User: What is the target, and where is its site?

Expert: It is a DUF523 domain-containing protein from Butyricicoccus pullicaecorum. The site combines helices with short strands and loops, and mixes hydrophobic and charged side chains.

User: The target sequence is: MNSNDKSRRKRYAVLVPACMLAPGLQVERKPGPHWGYEFLDCIMRFEVDIIPLPCSESTFCGFVHGLQREKRGVLRYEALEGYTEHCAQLAKQSAEQIADMQAGGYEFLCMLGVENSPSCAVSRIYSNKGTLKRAGIFYQFLQSELELRNVKVPAIGILRGRHKKAIALLEKMLSVSVE

The starting 70-residue minibinder is: MSEEKKIAEEYVKEFLEFMSKKYPTKEEIKKYLEKHPPKVDSIVLSLQGVFESKEAAYKKFFSLVEDFYS

Structure prediction before any mutation:
């Protein structure tokens, strides 16, 4: 048996928002199955590591004694004292870990985000006057920090309630892990 | 002016309205923003999607600050 083949095997990973794994982190939960389960079912068909990104909102606001968690929208988070600085620091820490993992042999196949999330959107967020074409507060810093470190990870923005395109794309990207 | 550009500019004006409650003078808001570069980077991102460059978006943001506090 050639043990070097095992030690040289690619370690594939997908980056996921924490609320996909932990629905209780969401400010607003709808009755019924968690939207993230469909994506987890897809991912579980592949031999990839599921690497959660931290929840910038809960790590800043806390659950019990911090700022009361409520639906705020991007404007209120942007104006919230300390929040953008928190997101920037959290993004730096996350990108440092991801770059270290890549140097250690990980290949990140994609990063999932949640469109219209103030913090974790990939490309679009609601505002009072319409849609802003931008990433969420946390994800913008995360993508910038990853680029600084020459870490290329394709991003998939999930539109909750319209999963078919995102699932198909995710499945395509994860298929690289099958030899 | 495109609808996307108007939406982004209105968002920045709303942001300044919120900030002005704690930083009511131009001097106060500018001092705050100088000490908090990530906040500037984040709000300016809303303009970067509709202006020709990152530099133009930053220039526009500070123009909006001047206009709001004039």
């Amino acid at each position: 048996m050639n043990s070097n083949d095992k030690s040289r095997r690619k370690r594939y990973a997908v980056l996921v928002p924490a609320c996909m794994l932990a629905p209780g982190l969401q400010v607003e939960r709808k009755p019924g199955p968690h939207w993230g389960y469909e994506f987890l079912d897809c991912i579980m068909r592949f031999e990839v590591d599921i690497i959660p990104l931290p929840c910038s909102e809960s790590t800043f606001c806390g659950f019990v004694h911090g700022l009361q968690r409520e639906k705020r929208g991007v404007l209120r988070y942007e104006a919230l004292e300390g929040y953008t600085e928190h997101c920037a620091q959290l993004a730096k820490q996350s990108a440092e870990q991801i770059a270290d993992m890549q140097a250690g042999g990980y290949e990140f196949l994609c990063m999932l985000g949640v469109e219209n999330s103030p913090s974790c959107a990939v490309s679009r967020i609601y505002s009072n006057k319409g849609t802003l074409k931008r990433a969420g507060i946390f994800y913008q810093f995360l993508q910038s920090e990853l680029e600084l470190r020459n870490v290329k990870v394709p991003a998939i923005g999930i539109l909750r309630g319209r999963h078919k395109k995102a699932i198909a794309l995710l499945e395509k990207m994860l298929s690289v892990s099958v030899e | 002016m495109s609808e996307e550009k108007k939406i982004a500019e209105e968002y920045v004006k709303e942001f300044l309205e919120f900030m002005s409650k704690k930083y009511p003078t131009k001097e106060e808001i500018k001092k705050y923003l100088e000490k908090h570069p990530p906040k500037v980077d984040s709000i300016v991102l809303s303009l970067q999607g509709v202006f020709e460059s990152k530099e133009a978006a930053y220039k526009k943001f500070f123009s909006l600050v001047e206009d709001f506090y004039s």

How do they meet?

Expert: All structures and binding effects here are computed, not measured. Binder helix 1 lies against target V74 to A79 and N128 to K133. Binder helix 3 reaches target E78, E85, R134, Q140 and F141. Each mutant carries swaps in the binder and is compared with the incumbent, the best design so far, which it replaces only by doing better.

User: Tell me if E10→D with H36→R compromises binding.

Expert: Yes, predicted binding is compromised. Binder E10 rests against target K129, which the shorter aspartate only grazes. Loop residue H36 hydrogen-bonds to target E85, whereas arginine finds no stable partner despite its complementary charge. Either loss could matter, and the starting design stays the incumbent.

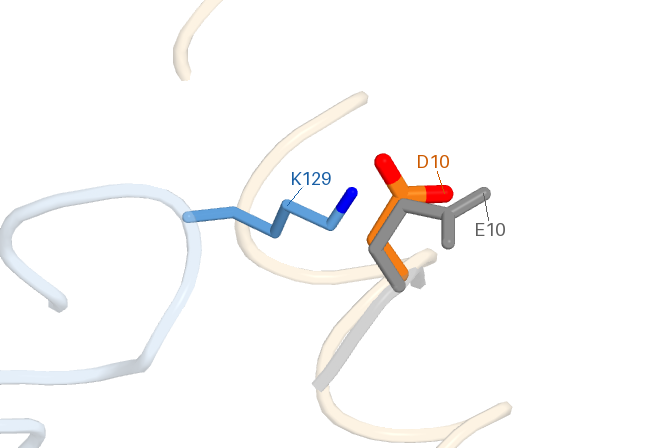
E10→D beside target K129, with the old side chain gray, the new one orange and target residues blue. Throughout, dashed lines are the polar contacts of just the one model drawn; the text counts only contacts that most of the models share.

User: Is the mutant with E4→L and S42→T worse at binding than the incumbent?

Expert: Yes, it is predicted to be worse. Leucine in helix 1 cannot keep E4's salt bridge to target K133. In helix 3, threonine retains S42's hydrogen bond to target E78 but loses the side-chain bonds to R134 and Q140, perhaps because its extra methyl constrains the hydroxyl. Both swaps give up polar contacts.

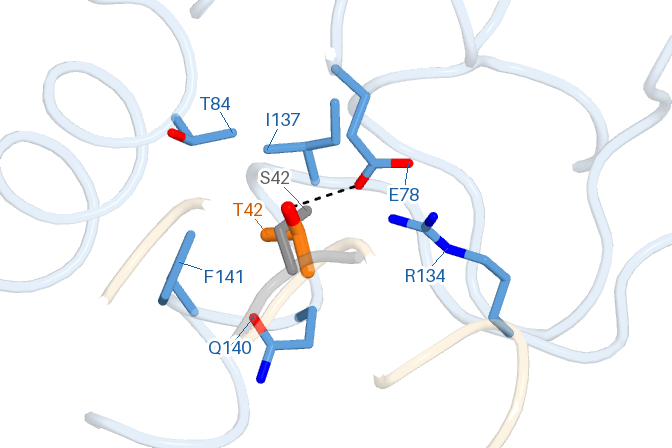
S42→T among target E78, R134, Q140 and F141.

User: Is E14→G with F15→Y expected to keep, gain or lose binding?

Expert: It is likely to lose a great deal, with no reliable docking predicted. Binder E14 lies against target L75 and hydrogen-bonds to N128, while F15 covers target E78 and A79. Glycine removes a side chain and tends to loosen helices; tyrosine adds a hydroxyl. This pair alone cannot separate their effects.

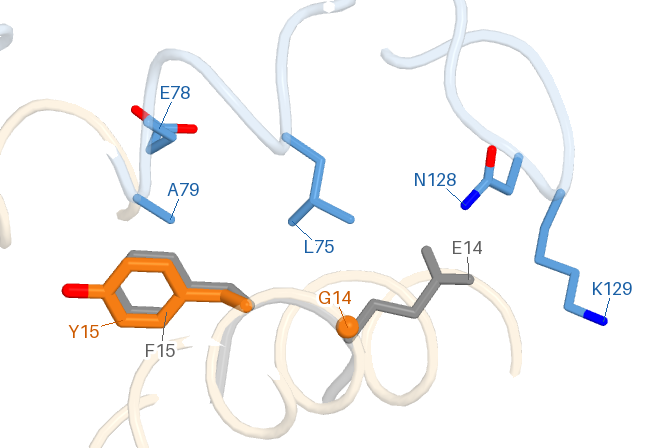
E14→G and F15→Y laid onto the incumbent's pose, near target L75, E78, A79 and N128.

User: Would E10→D with L45→N hurt how the binder sticks?

Expert: No, it is predicted to help, and this becomes the incumbent. Binder L45 in helix 3 leans on target R134 and Q140. Asparagine keeps both contacts and adds a hydrogen bond to Q140, so an amide plausibly suits these polar neighbors. D10 stays against target K129 this time, though neither swap is isolated.

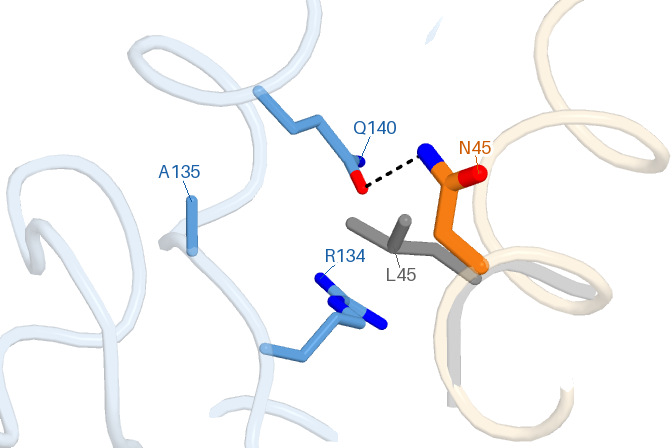
L45→N beside target R134 and Q140.

User: True or false: the mutant with P38→E and N45→T binds less tightly than the incumbent.

Expert: True, it is predicted to bind less tightly. Binder P38 in helix 3 sits against target T84, E85 and A88. Glutamate brings a negative charge close to E85, and repulsion is the likelier culprit, since T45 preserves the hydrogen bond to target Q140.

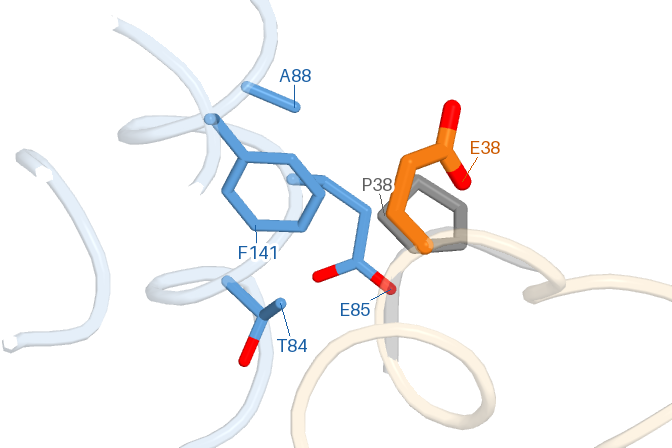
P38→E among target T84, E85, A88 and F141.

User: Does F15→Y with S46→T render the binder less effective?

Expert: No, it is predicted to be about equally effective, so neither swap is kept. Y15 holds the ring's contacts with target E78 and A79 and adds L75. T46 keeps serine's hydrogen bond to target R134 and also touches L132. With tyrosine tolerated here, E14→G looks the likelier cause of the earlier collapse.

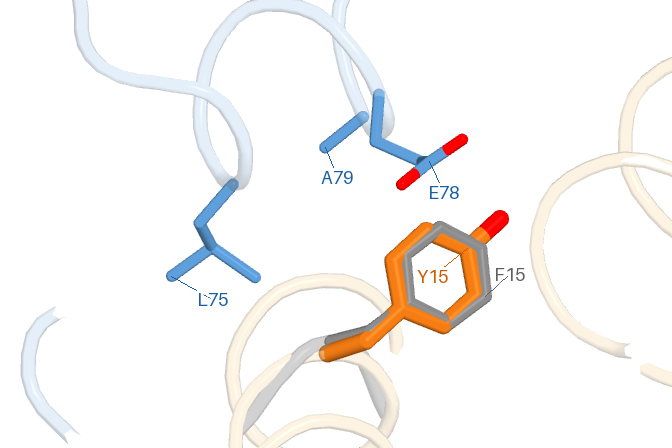
F15→Y against target L75, E78 and A79.

User: Tell me if Y23→L with I43→L compromises binding.

Expert: Yes, severely; the prediction yields no convincing complex. In the incumbent, loop residue Y23 only brushes target E81, and I43 in helix 3 lies against target E78. These modest contacts do not explain so large a drop. The swaps may disturb the binder's own packing.

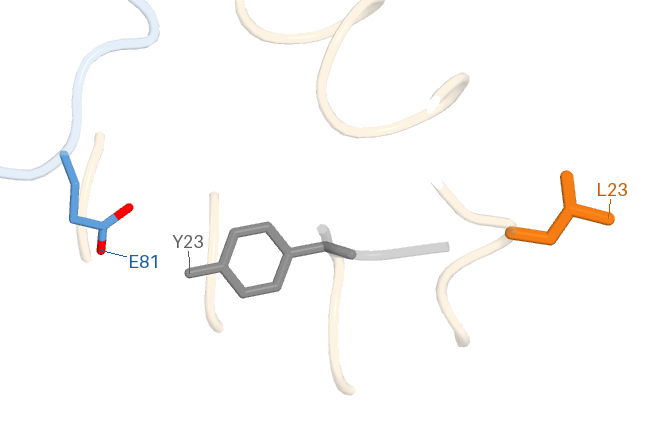
Y23→L laid onto the incumbent's pose, near target E81.

User: Is the mutant with F18→V and I43→V worse at binding than the incumbent?

Expert: No, it is predicted to be better, and both swaps are carried forward. In helix 1, F18 touches target R76 and A79, whereas V18 meets L75 and A79, a nonpolar pair suited to valine. V43 retains isoleucine's contact with target E78, and binder S42 now rests against E78 too. Smaller side chains may let the helices settle better, but the credit cannot be divided.

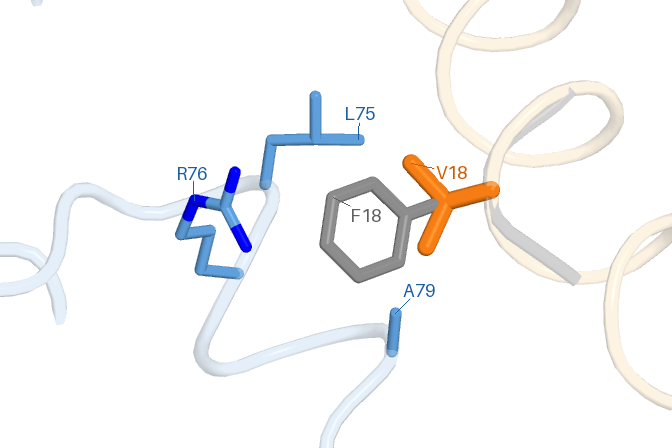
F18→V beside target L75, R76 and A79.

User: Is P38→A with K60→A expected to keep, gain or lose binding?

Expert: It is likely to keep it, leaving the incumbent in place. Binder P38 touches target T84, E85, A88 and F141, while alanine reaches only E85. Position 60, in helix 4, has no lasting target contact either way. Proline's broader packing seems dispensable when its replacement is small and neutral.

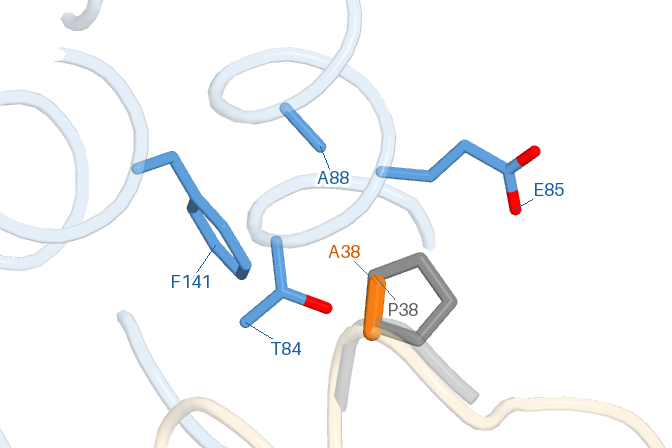
P38→A among target T84, E85, A88 and F141.

User: Would Y11→L with E14→Q hurt how the binder sticks?

Expert: Yes, it is predicted to hurt badly, leaving no dependable binding pose. Binder Y11 in helix 1 nestles against target V74, L75 and L132, and hydrogen-bonds to E78 and the V74 backbone. Leucine has neither ring nor hydroxyl. Q14 is the gentler change chemically, though it removes a charge beside target N128 and may contribute.

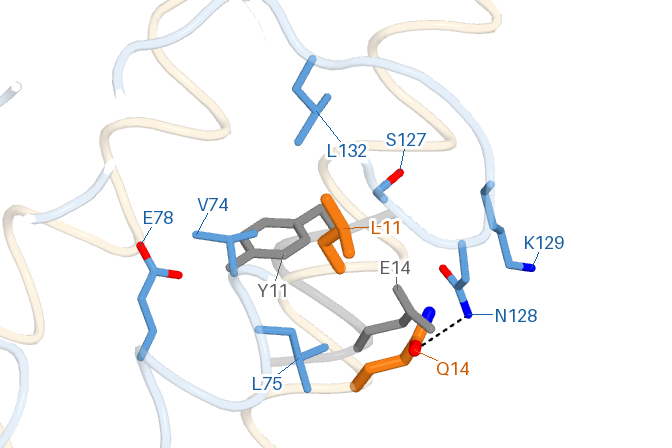
Y11→L and E14→Q near target V74, L75, E78, N128 and L132.

User: True or false: the mutant with F15→Y and K39→L binds less tightly than the incumbent.

Expert: False; predicted binding is roughly equal, and the incumbent stays. Binder K39 in helix 3 hydrogen-bonds to the backbone of target E78 and L80. Leucine gives up those bonds but lies against target E78 and T84, which may compensate. Y15 trades target A79 for L75.

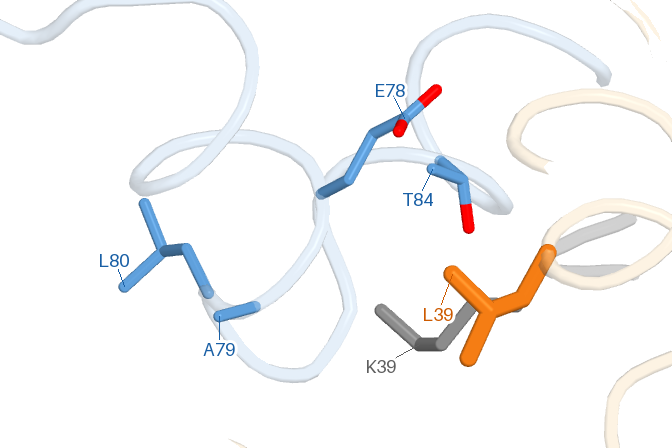
K39→L beside target E78, L80 and T84.

User: Does Y11→L with F15→P render the binder less effective?

Expert: Yes, far less effective by prediction, with no credible placement on the target. Leucine again cannot make Y11's hydrogen bonds. Proline removes the ring covering target E78 and A79 and, lacking a backbone amide hydrogen, may kink helix 1. Either could be enough.

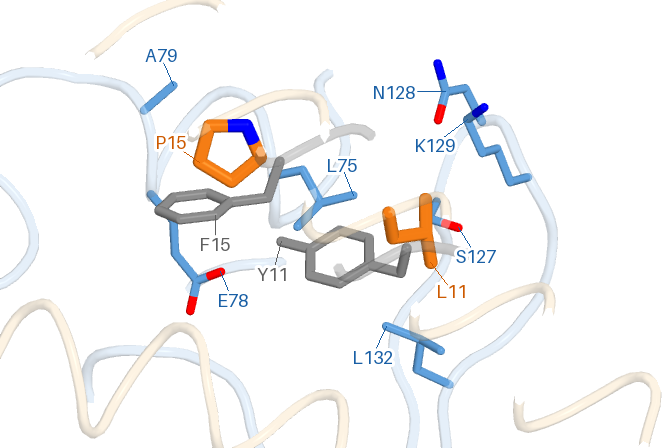
Y11→L and F15→P near target L75, E78, A79 and L132.

User: Tell me if F15→Y with G49→P compromises binding.

Expert: No, predicted binding is intact but about the same, so the incumbent stands. Y15 covers target L75 as well as E78 and A79. Loop residue G49 hardly reaches target K133, while proline rests against it. Small losses elsewhere, including binder Y32's packing against target E81, may offset these additions.

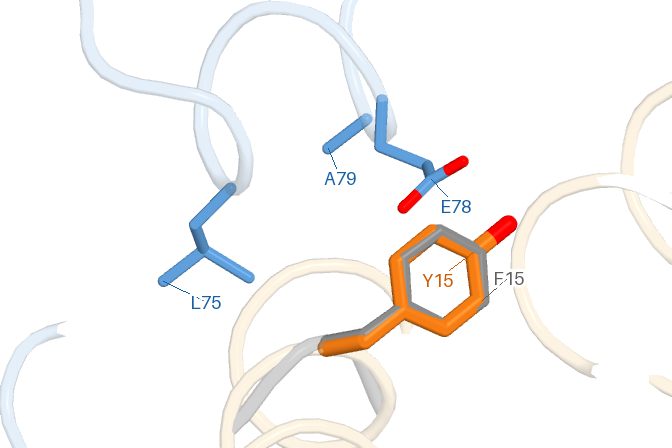
F15→Y against target L75, E78 and A79.

User: Is the mutant with P38→A and K39→L worse at binding than the incumbent?

Expert: No, it is predicted to be about equivalent, and neither swap is adopted. A38 keeps only target E85, and L39 replaces lysine's hydrogen bonds with packing against target E78. This end of helix 3 appears to tolerate neutral replacements even in combination.

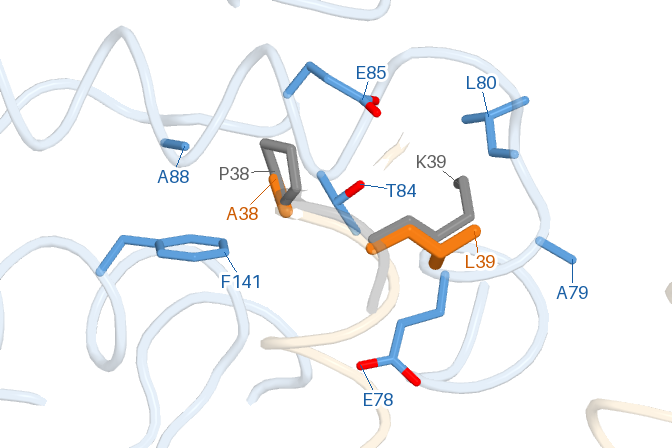
P38→A and K39→L near target E78, L80, T84 and E85.

User: Is Y11→F with K22→Y expected to keep, gain or lose binding?

Expert: It is likely to lose heavily; no trustworthy complex is predicted. Phenylalanine keeps Y11's ring but lacks the hydroxyl for bonding to target E78 and the V74 backbone. Further along helix 1, tyrosine cannot form K22's salt bridge to target E81. The hydroxyl may be crucial, but the second swap leaves that open.

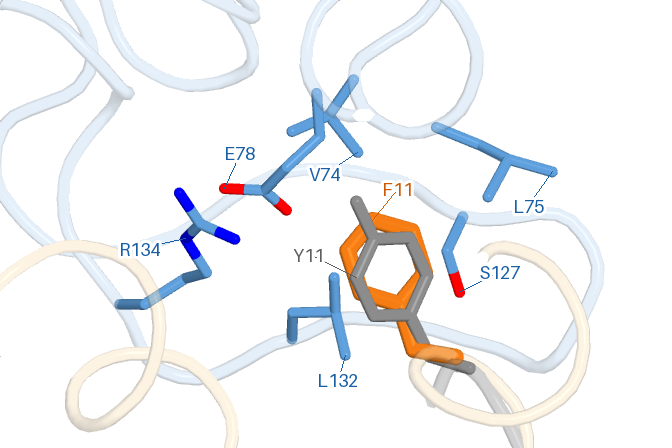
Y11→F laid onto the incumbent's pose, near target V74, L75, E78 and L132.

User: Would E4→D with N45→T hurt how the binder sticks?

Expert: No, the prediction shows no real effect, and the incumbent remains. D4 stays acidic and against target K133. T45 keeps asparagine's hydrogen bond to target Q140 and also touches R134. That supports P38→E as the source of the earlier loss involving N45→T.

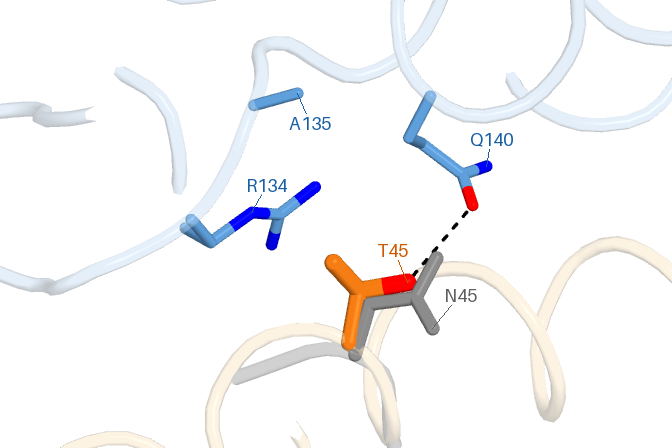
N45→T beside target R134 and Q140.

User: Which design is best overall?

Expert: The one carrying E10→D, F18→V, I43→V and L45→N, which is predicted to bind better than the start and has a confidently modelled interface.

Its sequence is: MSEEKKIAEDYVKEFLEVMSKKYPTKEEIKKYLEKHPPKVDSVVNSLQGVFESKEAAYKKFFSLVEDFYS

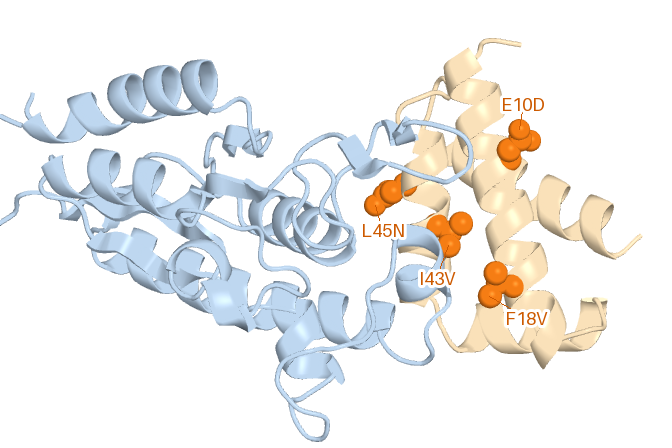
The final complex, with the target pale blue, the binder pale orange and side chains that differ from the start as orange spheres.

User: What does this target want from a binder?

Expert: In helix 1, the predictions favor tyrosine at binder position 11, packed against target V74, L75 and L132 and bonded to E78. Every mutant replacing Y11 or E14 fares far worse, though always alongside another swap. Position 15 accepts either phenylalanine or tyrosine, and acidic residues at 4 and 10 face target K133 and K129. Valines at 18 and 43 are favored as a pair.

In helix 3, the predictions favor small polar side chains facing target E78, R134 and Q140: serine at 42, asparagine or threonine at 45, and serine or threonine at 46. Position 38 tolerates alanine, and 39 leucine.

They argue against a negative charge beside target E85, glycine or proline in the middle of helix 1, and combining Y23→L with I43→L. More tentatively, they favor keeping binder K22 and H36 paired with target E81 and E85.